# Substitutions in a nanobody directed at the nucleoid-associated protein GX138_07525

The target was the bacterial nucleoid-associated protein GX138_07525.

Target sequence: MRGGRNKGFPRSGGNNMQQLLKQAQKMQEQMQTDMVRLEEEMKVKTVEASVGGGAVTVVFNGQRELVDLQIQPEVIDPEDTEMLQDLLTAAINEGLRQAKEMYDQEMEKVSGSLKMPGGIF

Starting nanobody, numbered sequentially along the chain: QVQLVESGGGLVQAGGSLRLSCAASGRTSSIRGMGWFRQAPGKEREFVAVVYWGGSRIDYAHSVKGRFTISRDNAKNTVYLQMNSLKPEDTAVYYCAVRLRLGPGEYAGYWGQGTQVTVSS

Folding the sequences together gives this model.
Amino acid sequence: MRGGRNKGFPRSGGNNMQQLLKQAQKMQEQMQTDMVRLEEEMKVKTVEASVGGGAVTVVFNGQRELVDLQIQPEVIDPEDTEMLQDLLTAAINEGLRQAKEMYDQEMEKVSGSLKMPGGIF
Amino acid sequence: QVQLVESGGGLVQAGGSLRLSCAASGRTSSIRGMGWFRQAPGKEREFVAVVYWGGSRIDYAHSVKGRFTISRDNAKNTVYLQMNSLKPEDTAVYYCAVRLRLGPGEYAGYWGQGTQVTVSS
């Protein structure tokens, strides 16, 4: 519990403490600004993953949202739905991995001097 | 190849509105998304709004959400940016951008020439 004020002790550091609090606030505000910019950029930066020699391609943005999907007609076979399911699963997982990697790399640039953990999702 | 022509920029008082247009011509059947970016003097180009054809996904930068609306006219391969409640901070050159699907797993992006928007206080 913070007690009452000690009248007899120095006030030195009052201006220094206020100055340190302003510096800490300014650092926090800059980090928040950089993070907002990063998140907005991740809405439009994309990665593409293809499997089966181009049979299936997925495009994810840096926020791990699927923004495009291509399936070549040659792999659409009602007699073999398992093949298409496997191709889609592989493409989606690889696309998600690449999107996370891109996000982590961009986060590292923003926090280059502050070391941010990768995989913030 | 796709050519982009932006129009609708100009000078407007704070609180006013403008509507930007971006018309695409050429190989427009390859278009999978279009968007708007802006660059104020002395600043880096920043994301404003995007619409992706796949799933009809729309996203906005935080600073414009609720004030700007992106829309598209598929018949004319044109996107619009309705900008309401404009602020001096919205002053910038606004660039249209397009994302093309060129083939299996192959994508490219292009910028327009830009249109100036100036918001006076």

All structures and effects on binding described here were computed with a model, not measured.

## Trial 1: R99E, Y107W and A108P

Three substitutions were made in the nanobody's CDR3. R99 had formed a hydrogen bond with target T46 and a salt bridge with E48. Y107 had rested against target E48 and V59 and hydrogen-bonded to D68, while A108 had no steady contact.

The modelled interaction became far weaker, and the starting design remained the incumbent. No reliable pose emerged. A glutamate facing target E48 would turn attraction into repulsion, although the bulkier tryptophan or rigid proline could also have contributed.

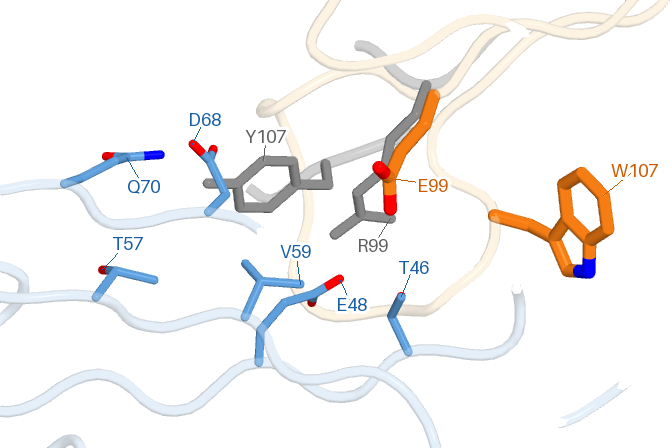
Y107W and R99E laid onto the earlier pose near target T46, E48, V59 and D68, with old side chains gray, new ones orange and target residues blue. Throughout, dashed lines are the polar contacts of just the one model drawn; the discussion ignores those that don't recur across predictions.

## Trial 2: Y52W and P104V

Y52, in CDR2, had touched target V67 and hydrogen-bonded to the backbone of K43. P104, in CDR3, had only grazed target G54, T57, Q70 and Q72.

The modelled interaction grew stronger, and both substitutions were carried forward. W52 gave up the hydrogen bond but lay against target T46 as well as V67, and V104 settled against target G54. Broader nonpolar contact probably helped, though neither substitution was tested alone.

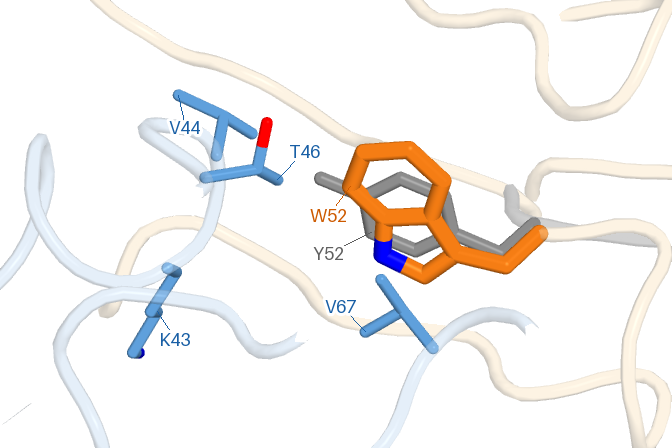
Y52W beside target K43, V44, T46 and V67.

## Trial 3: R32F and R57E

Each of these nanobody arginines had lain against an acidic target residue and formed a salt bridge with it: R32, in CDR1, with D68, and R57, in CDR2, with E65.

By the model, the variant was far less likely to bind, and it was dropped. It could not be placed with confidence. Losing both bridges while bringing a negative charge toward target E65 was a plausible cause.

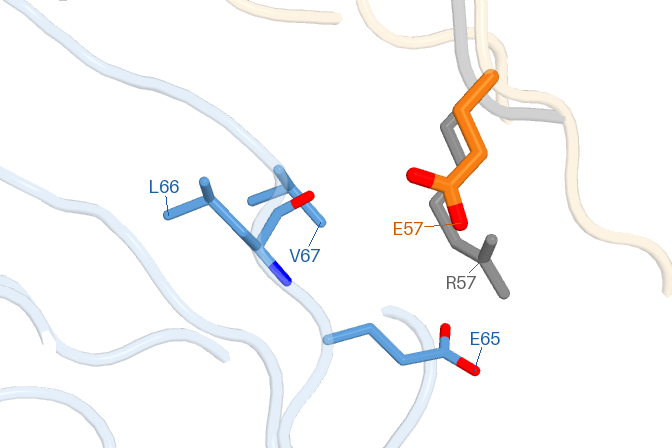
R57E laid onto the earlier pose near target E65, L66 and V67.

## Trial 4: R32I, W52S and R99L

In the incumbent, R32 paired with target D68, W52 covered target T46 and V67, and R99 engaged target T46 and E48.

Predicted binding fell sharply, so the incumbent stayed. The model found no convincing arrangement. Isoleucine and leucine cannot form salt bridges, and serine offers little of tryptophan's surface, so several supports were probably lost at once.

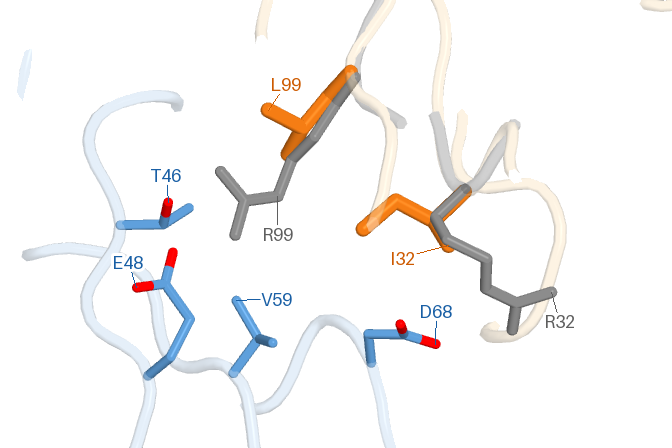
R99L and R32I laid onto the earlier pose near target T46, E48, V59 and D68.

## Trial 5: R101G

R101, in CDR3, had formed a salt bridge with target D68 and leaned against Q70.

The modelled interaction weakened, and glycine was not kept. G101 made no steady contact, and the pose shifted. W52 reached target V44 and the G103 backbone hydrogen-bonded to target E48, but the nanobody's D59, V104 and Y107 lost contact with target K43, G54 and E48, respectively. Besides removing the bridge, glycine may have loosened the loop.

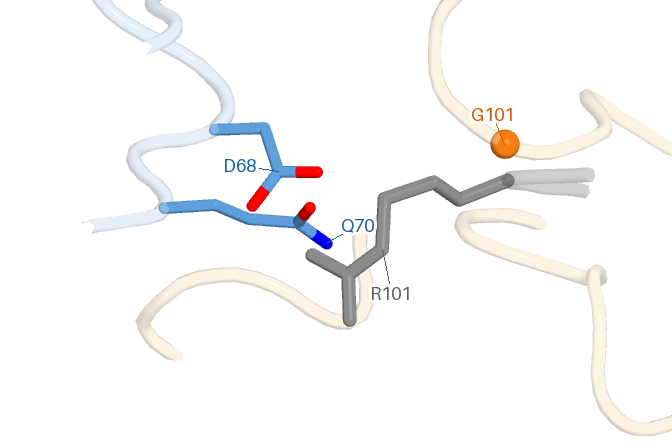
R101G beside target D68 and Q70.

## Trial 6: V50I and R101K

V50, in CDR2, had touched target V44, and R101 still engaged target D68 and Q70.

The model rated this pair less likely to bind, leaving the incumbent unchanged. I50 met target F121 instead of V44, while K101 merely brushed Q70. R99 gained contact with target T46 and F121, but Y107 lost its hydrogen bond to D68, and F47 and D59 lost contact with target E40 and K43, respectively. Keeping the positive charge did not preserve the bridge, though either substitution could have caused the decline.

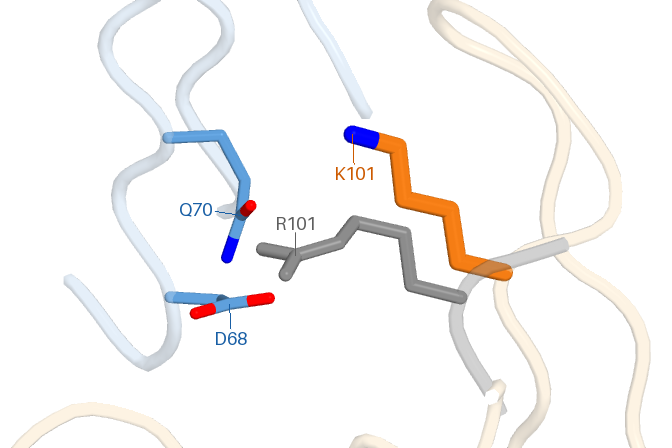
R101K beside target D68 and Q70.

## Trial 7: G54Y

The nanobody's G54, in CDR2, had made only glancing contact with target V67.

Tyrosine weakened the modelled interaction and was set aside. Its ring scarcely reached target V67 and D68, and R101 lost its salt bridge to D68. The large side chain apparently disturbed its surroundings without adding useful contact.

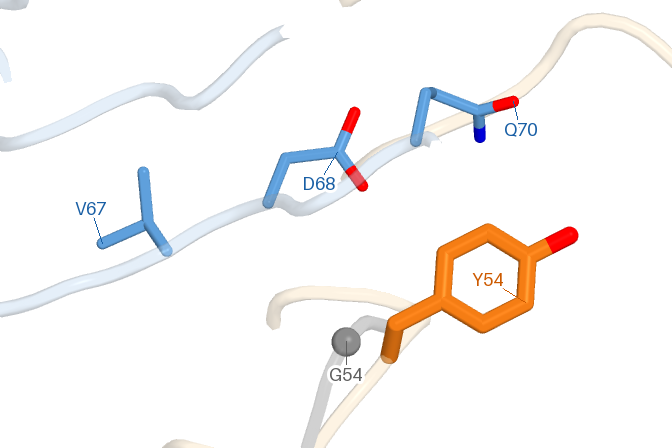
G54Y beside target V67, D68 and Q70.

## Trial 8: G54S

The same glycine, at the fringe of target V67, was replaced by serine.

The variant was more likely to bind, by the model, and became the incumbent. S54 fitted against target D68. The R101 bridge to D68 disappeared here too, so that loss alone could not explain the tyrosine result. A small polar side chain seemed to make close contact where a ring could not.

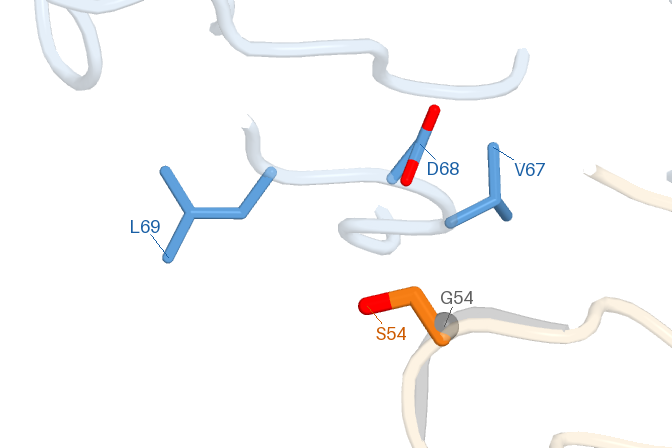
G54S beside target V67, D68 and L69.

## Trial 9: R32D and V104W

R32 had supplied a salt bridge to target D68, and V104 had rested on target G54.

A much weaker modelled interaction followed, and neither substitution was retained. No dependable pose was obtained. Aspartate would be expected to repel target D68, and tryptophan may have crowded the space that valine had occupied.

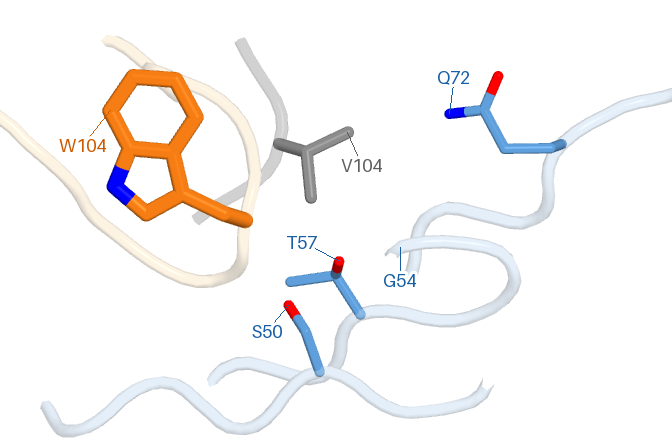
V104W laid onto the earlier pose near target S50, G54, T57 and Q72.

## Trial 10: R57Y

The nanobody's R57 had lain along target E65 and paired with its charge.

The modelled interaction got weaker, and arginine stayed. Y57 touched both E65 and V67 of the target, but in this background the added nonpolar contact apparently did not repay the lost salt bridge.

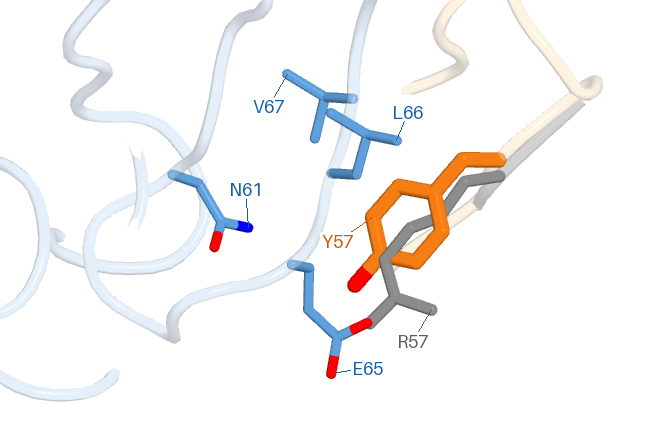
R57Y beside target N61, E65, L66 and V67.

## Trial 11: G33A, R57Y and G109D

R57, the partner of target E65, was replaced along with G33 in CDR1 and G109 in CDR3, neither of which had steadily touched the target.

This combination was less likely to bind, according to the model, and was discarded. Y57 contacted target E65 and V67 and hydrogen-bonded to E65, while A33 and D109 found no steady partner. R99 lost its bridge to target E48, and Y107 its contact with V59, which may have added to the cost of replacing R57.

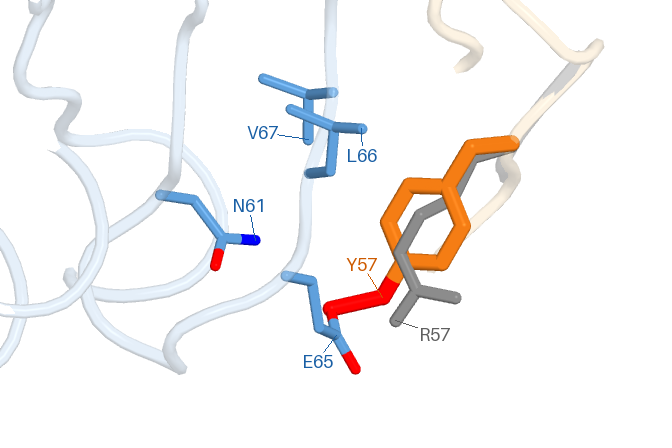
R57Y beside target N61, E65 and V67.

## Trial 12: W52D and D59S

W52 had covered target T46 and V67. The nanobody's D59, also in CDR2, had formed a salt bridge with target K43 while lying near the like-charged E65.

The predicted interaction was far weaker, and the incumbent stood. The model could not settle on a pose. A small charged group would be a poor replacement for a ring on this largely nonpolar patch, and the lost bridge may have mattered too.

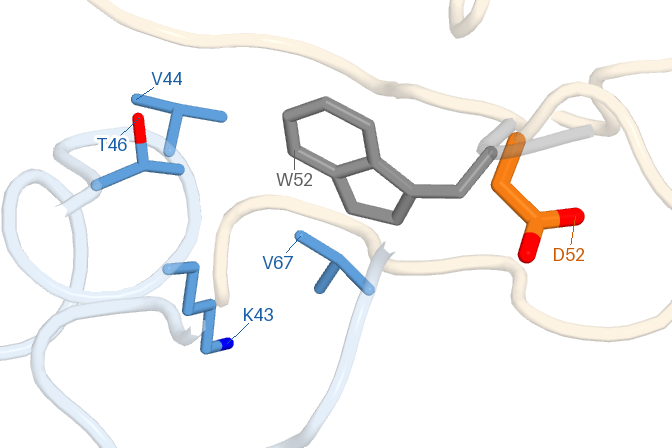
W52D laid onto the earlier pose near target K43, V44, T46 and V67.

## Trial 13: D59R and R99N

D59 had paired with target K43, while R99 had bridged to target E48 and both touched and hydrogen-bonded to T46.

The modelled likelihood of binding dropped steeply, and the pair was rejected. No trustworthy complex emerged. Arginine at 59 might suit target E65 but would repel K43, and the short, neutral asparagine could not reproduce the bridge to E48.

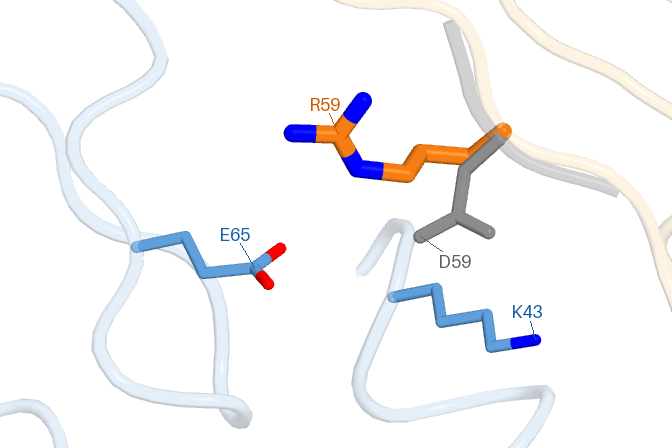
D59R laid onto the earlier pose near target K43 and E65.

## Trial 14: R99I, R101H and Y107N

Within CDR3, R99 had held target T46 and E48, R101 had touched Q70, and Y107 had contacted E48, V59 and D68.

Together the substitutions weakened the modelled interaction, and none was kept. The pose shifted: I99 met target V44, H101 hydrogen-bonded to E48, and N107 only skimmed V44 and K45. R32 gained a bridge to target E48, S54 a hydrogen bond to D68 and W52 a contact with V44, while D59 lost its bridge to K43. The new contacts seemingly did not replace those of R99 and Y107.

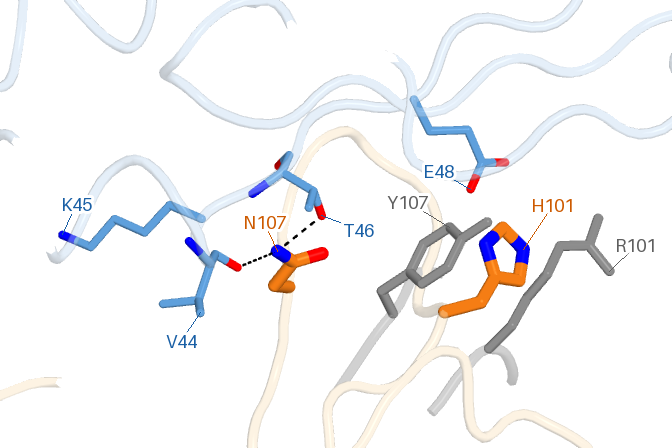
Y107N and R101H near target V44, K45, T46 and E48, with the old binder laid onto the new pose.

## Trial 15: R101S

Since G54S, the nanobody's R101 had touched only target Q70.

The modelled interaction was essentially unchanged, and the incumbent was retained. S101 and Y107 each gained a hydrogen bond to target Q70, while framework E44 came near the like-charged target E41. With its bridge already gone, the arginine probably had little left to contribute, unlike in trial 5.

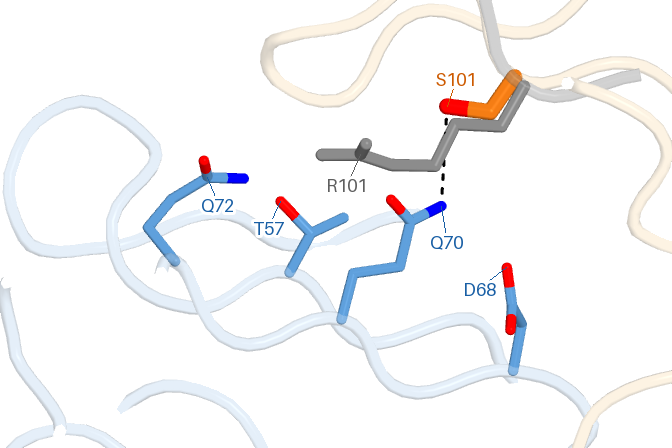
R101S beside target T57, D68, Q70 and Q72.

## Trial 16: R57Y, R101S and G109D

In the incumbent, R57 bridged to target E65, R101 leaned on target Q70, and G109 had no steady partner.

The modelled interaction strengthened, and all three substitutions were adopted. Y57 lay against target E65 and V67, and S101 grazed Q70. D109 contacted target I120 and F121 and hydrogen-bonded to the F121 backbone. R32 and Y107 gained contacts with target Q70, while D59 let go of K43.

Neither R57Y nor R101S had helped alone, and D109 had found no partner in trial 11, which included G33A and lacked R101S. The gain therefore seemed to depend on the combination, perhaps through its hold on the target's C-terminal residues.

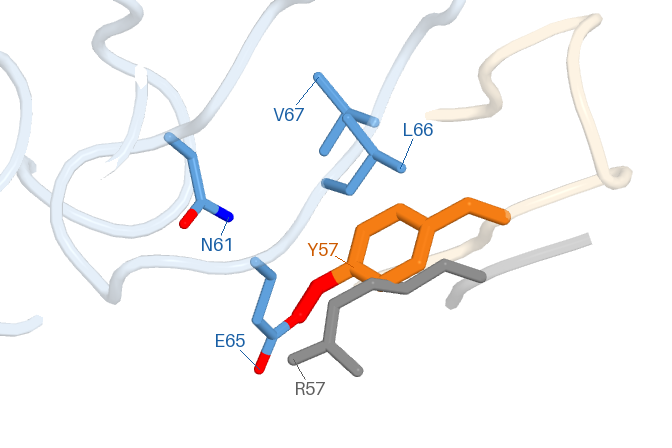
R57Y beside target E65, L66 and V67.

## Trial 17: S54P

The nanobody's S54 had rested against target D68.

Proline made binding far less likely, by the model, and serine was kept. P54 still touched D68, but the pose moved. R32 lost its close contact with target D68, and Y107 came away from E48 and V59. New contacts of E44, D59 and L102 with target R37, K43 and V59, respectively, did not compensate. Proline's constrained backbone probably reshaped CDR2.

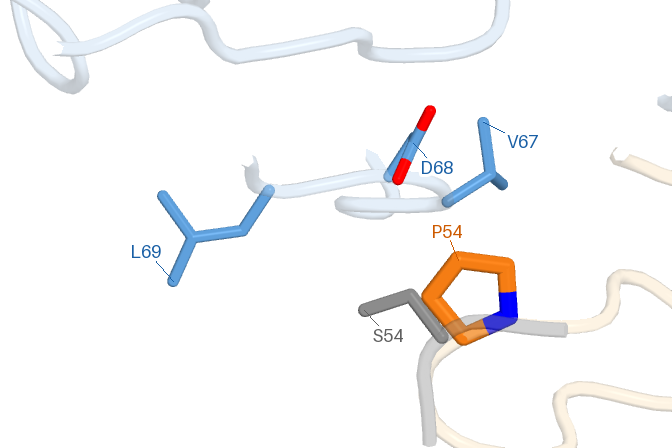
S54P beside target V67, D68 and L69.

## The resulting design

The best design came from trial 16 and carried Y52W, G54S, R57Y, R101S, P104V and G109D. Its modelled interaction was far stronger than that of the starting nanobody, and its interface was predicted with confidence.

Final sequence: QVQLVESGGGLVQAGGSLRLSCAASGRTSSIRGMGWFRQAPGKEREFVAVVWWSGSYIDYAHSVKGRFTISRDNAKNTVYLQMNSLKPEDTAVYYCAVRLSLGVGEYADYWGQGTQVTVSS

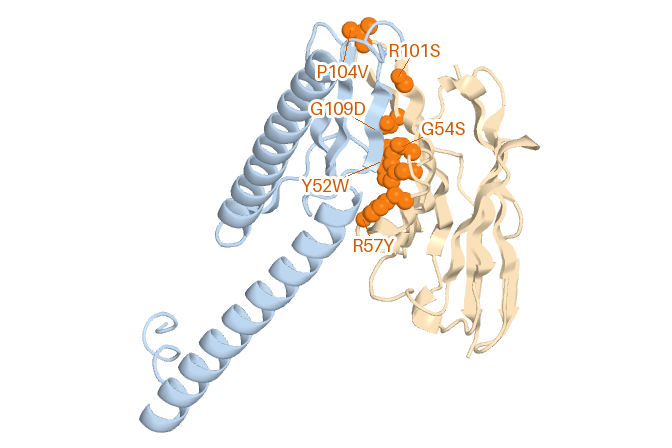
The whole final complex, with the target pale blue, the nanobody pale orange and the side chains that differ from the start as orange spheres.

## What this target wants from a binder

The predictions favored positive charges facing two acidic residues on the target's strands: nanobody R32 at D68, and R99 at E48, with a hydrogen bond to T46. Every variant lacking either arginine fared worse, though each carried other substitutions too.

They also favored aromatic cover, with nanobody W52 over target T46, V67 and F121, and Y107 over E48, T57 and V59. Framework F37 and F47 shared target V44, while the backbones of Y60 and H62 hydrogen-bonded to the target helix at K43 and E40. Nanobody A97, R99, D109 and W111 gathered around the terminal I120 and F121.

At nanobody position 54, the model preferred a small serine to glycine, tyrosine or proline. Positions 57 and 101 depended on context: tyrosine and serine gave a predicted gain only together and alongside D109. The predictions argued against acidic side chains facing target E48, E65 or D68, against shrinking the rings at nanobody positions 52 and 107 (both inferred from combined substitutions), and against glycine at 101 or proline at 54, each of which displaced the pose.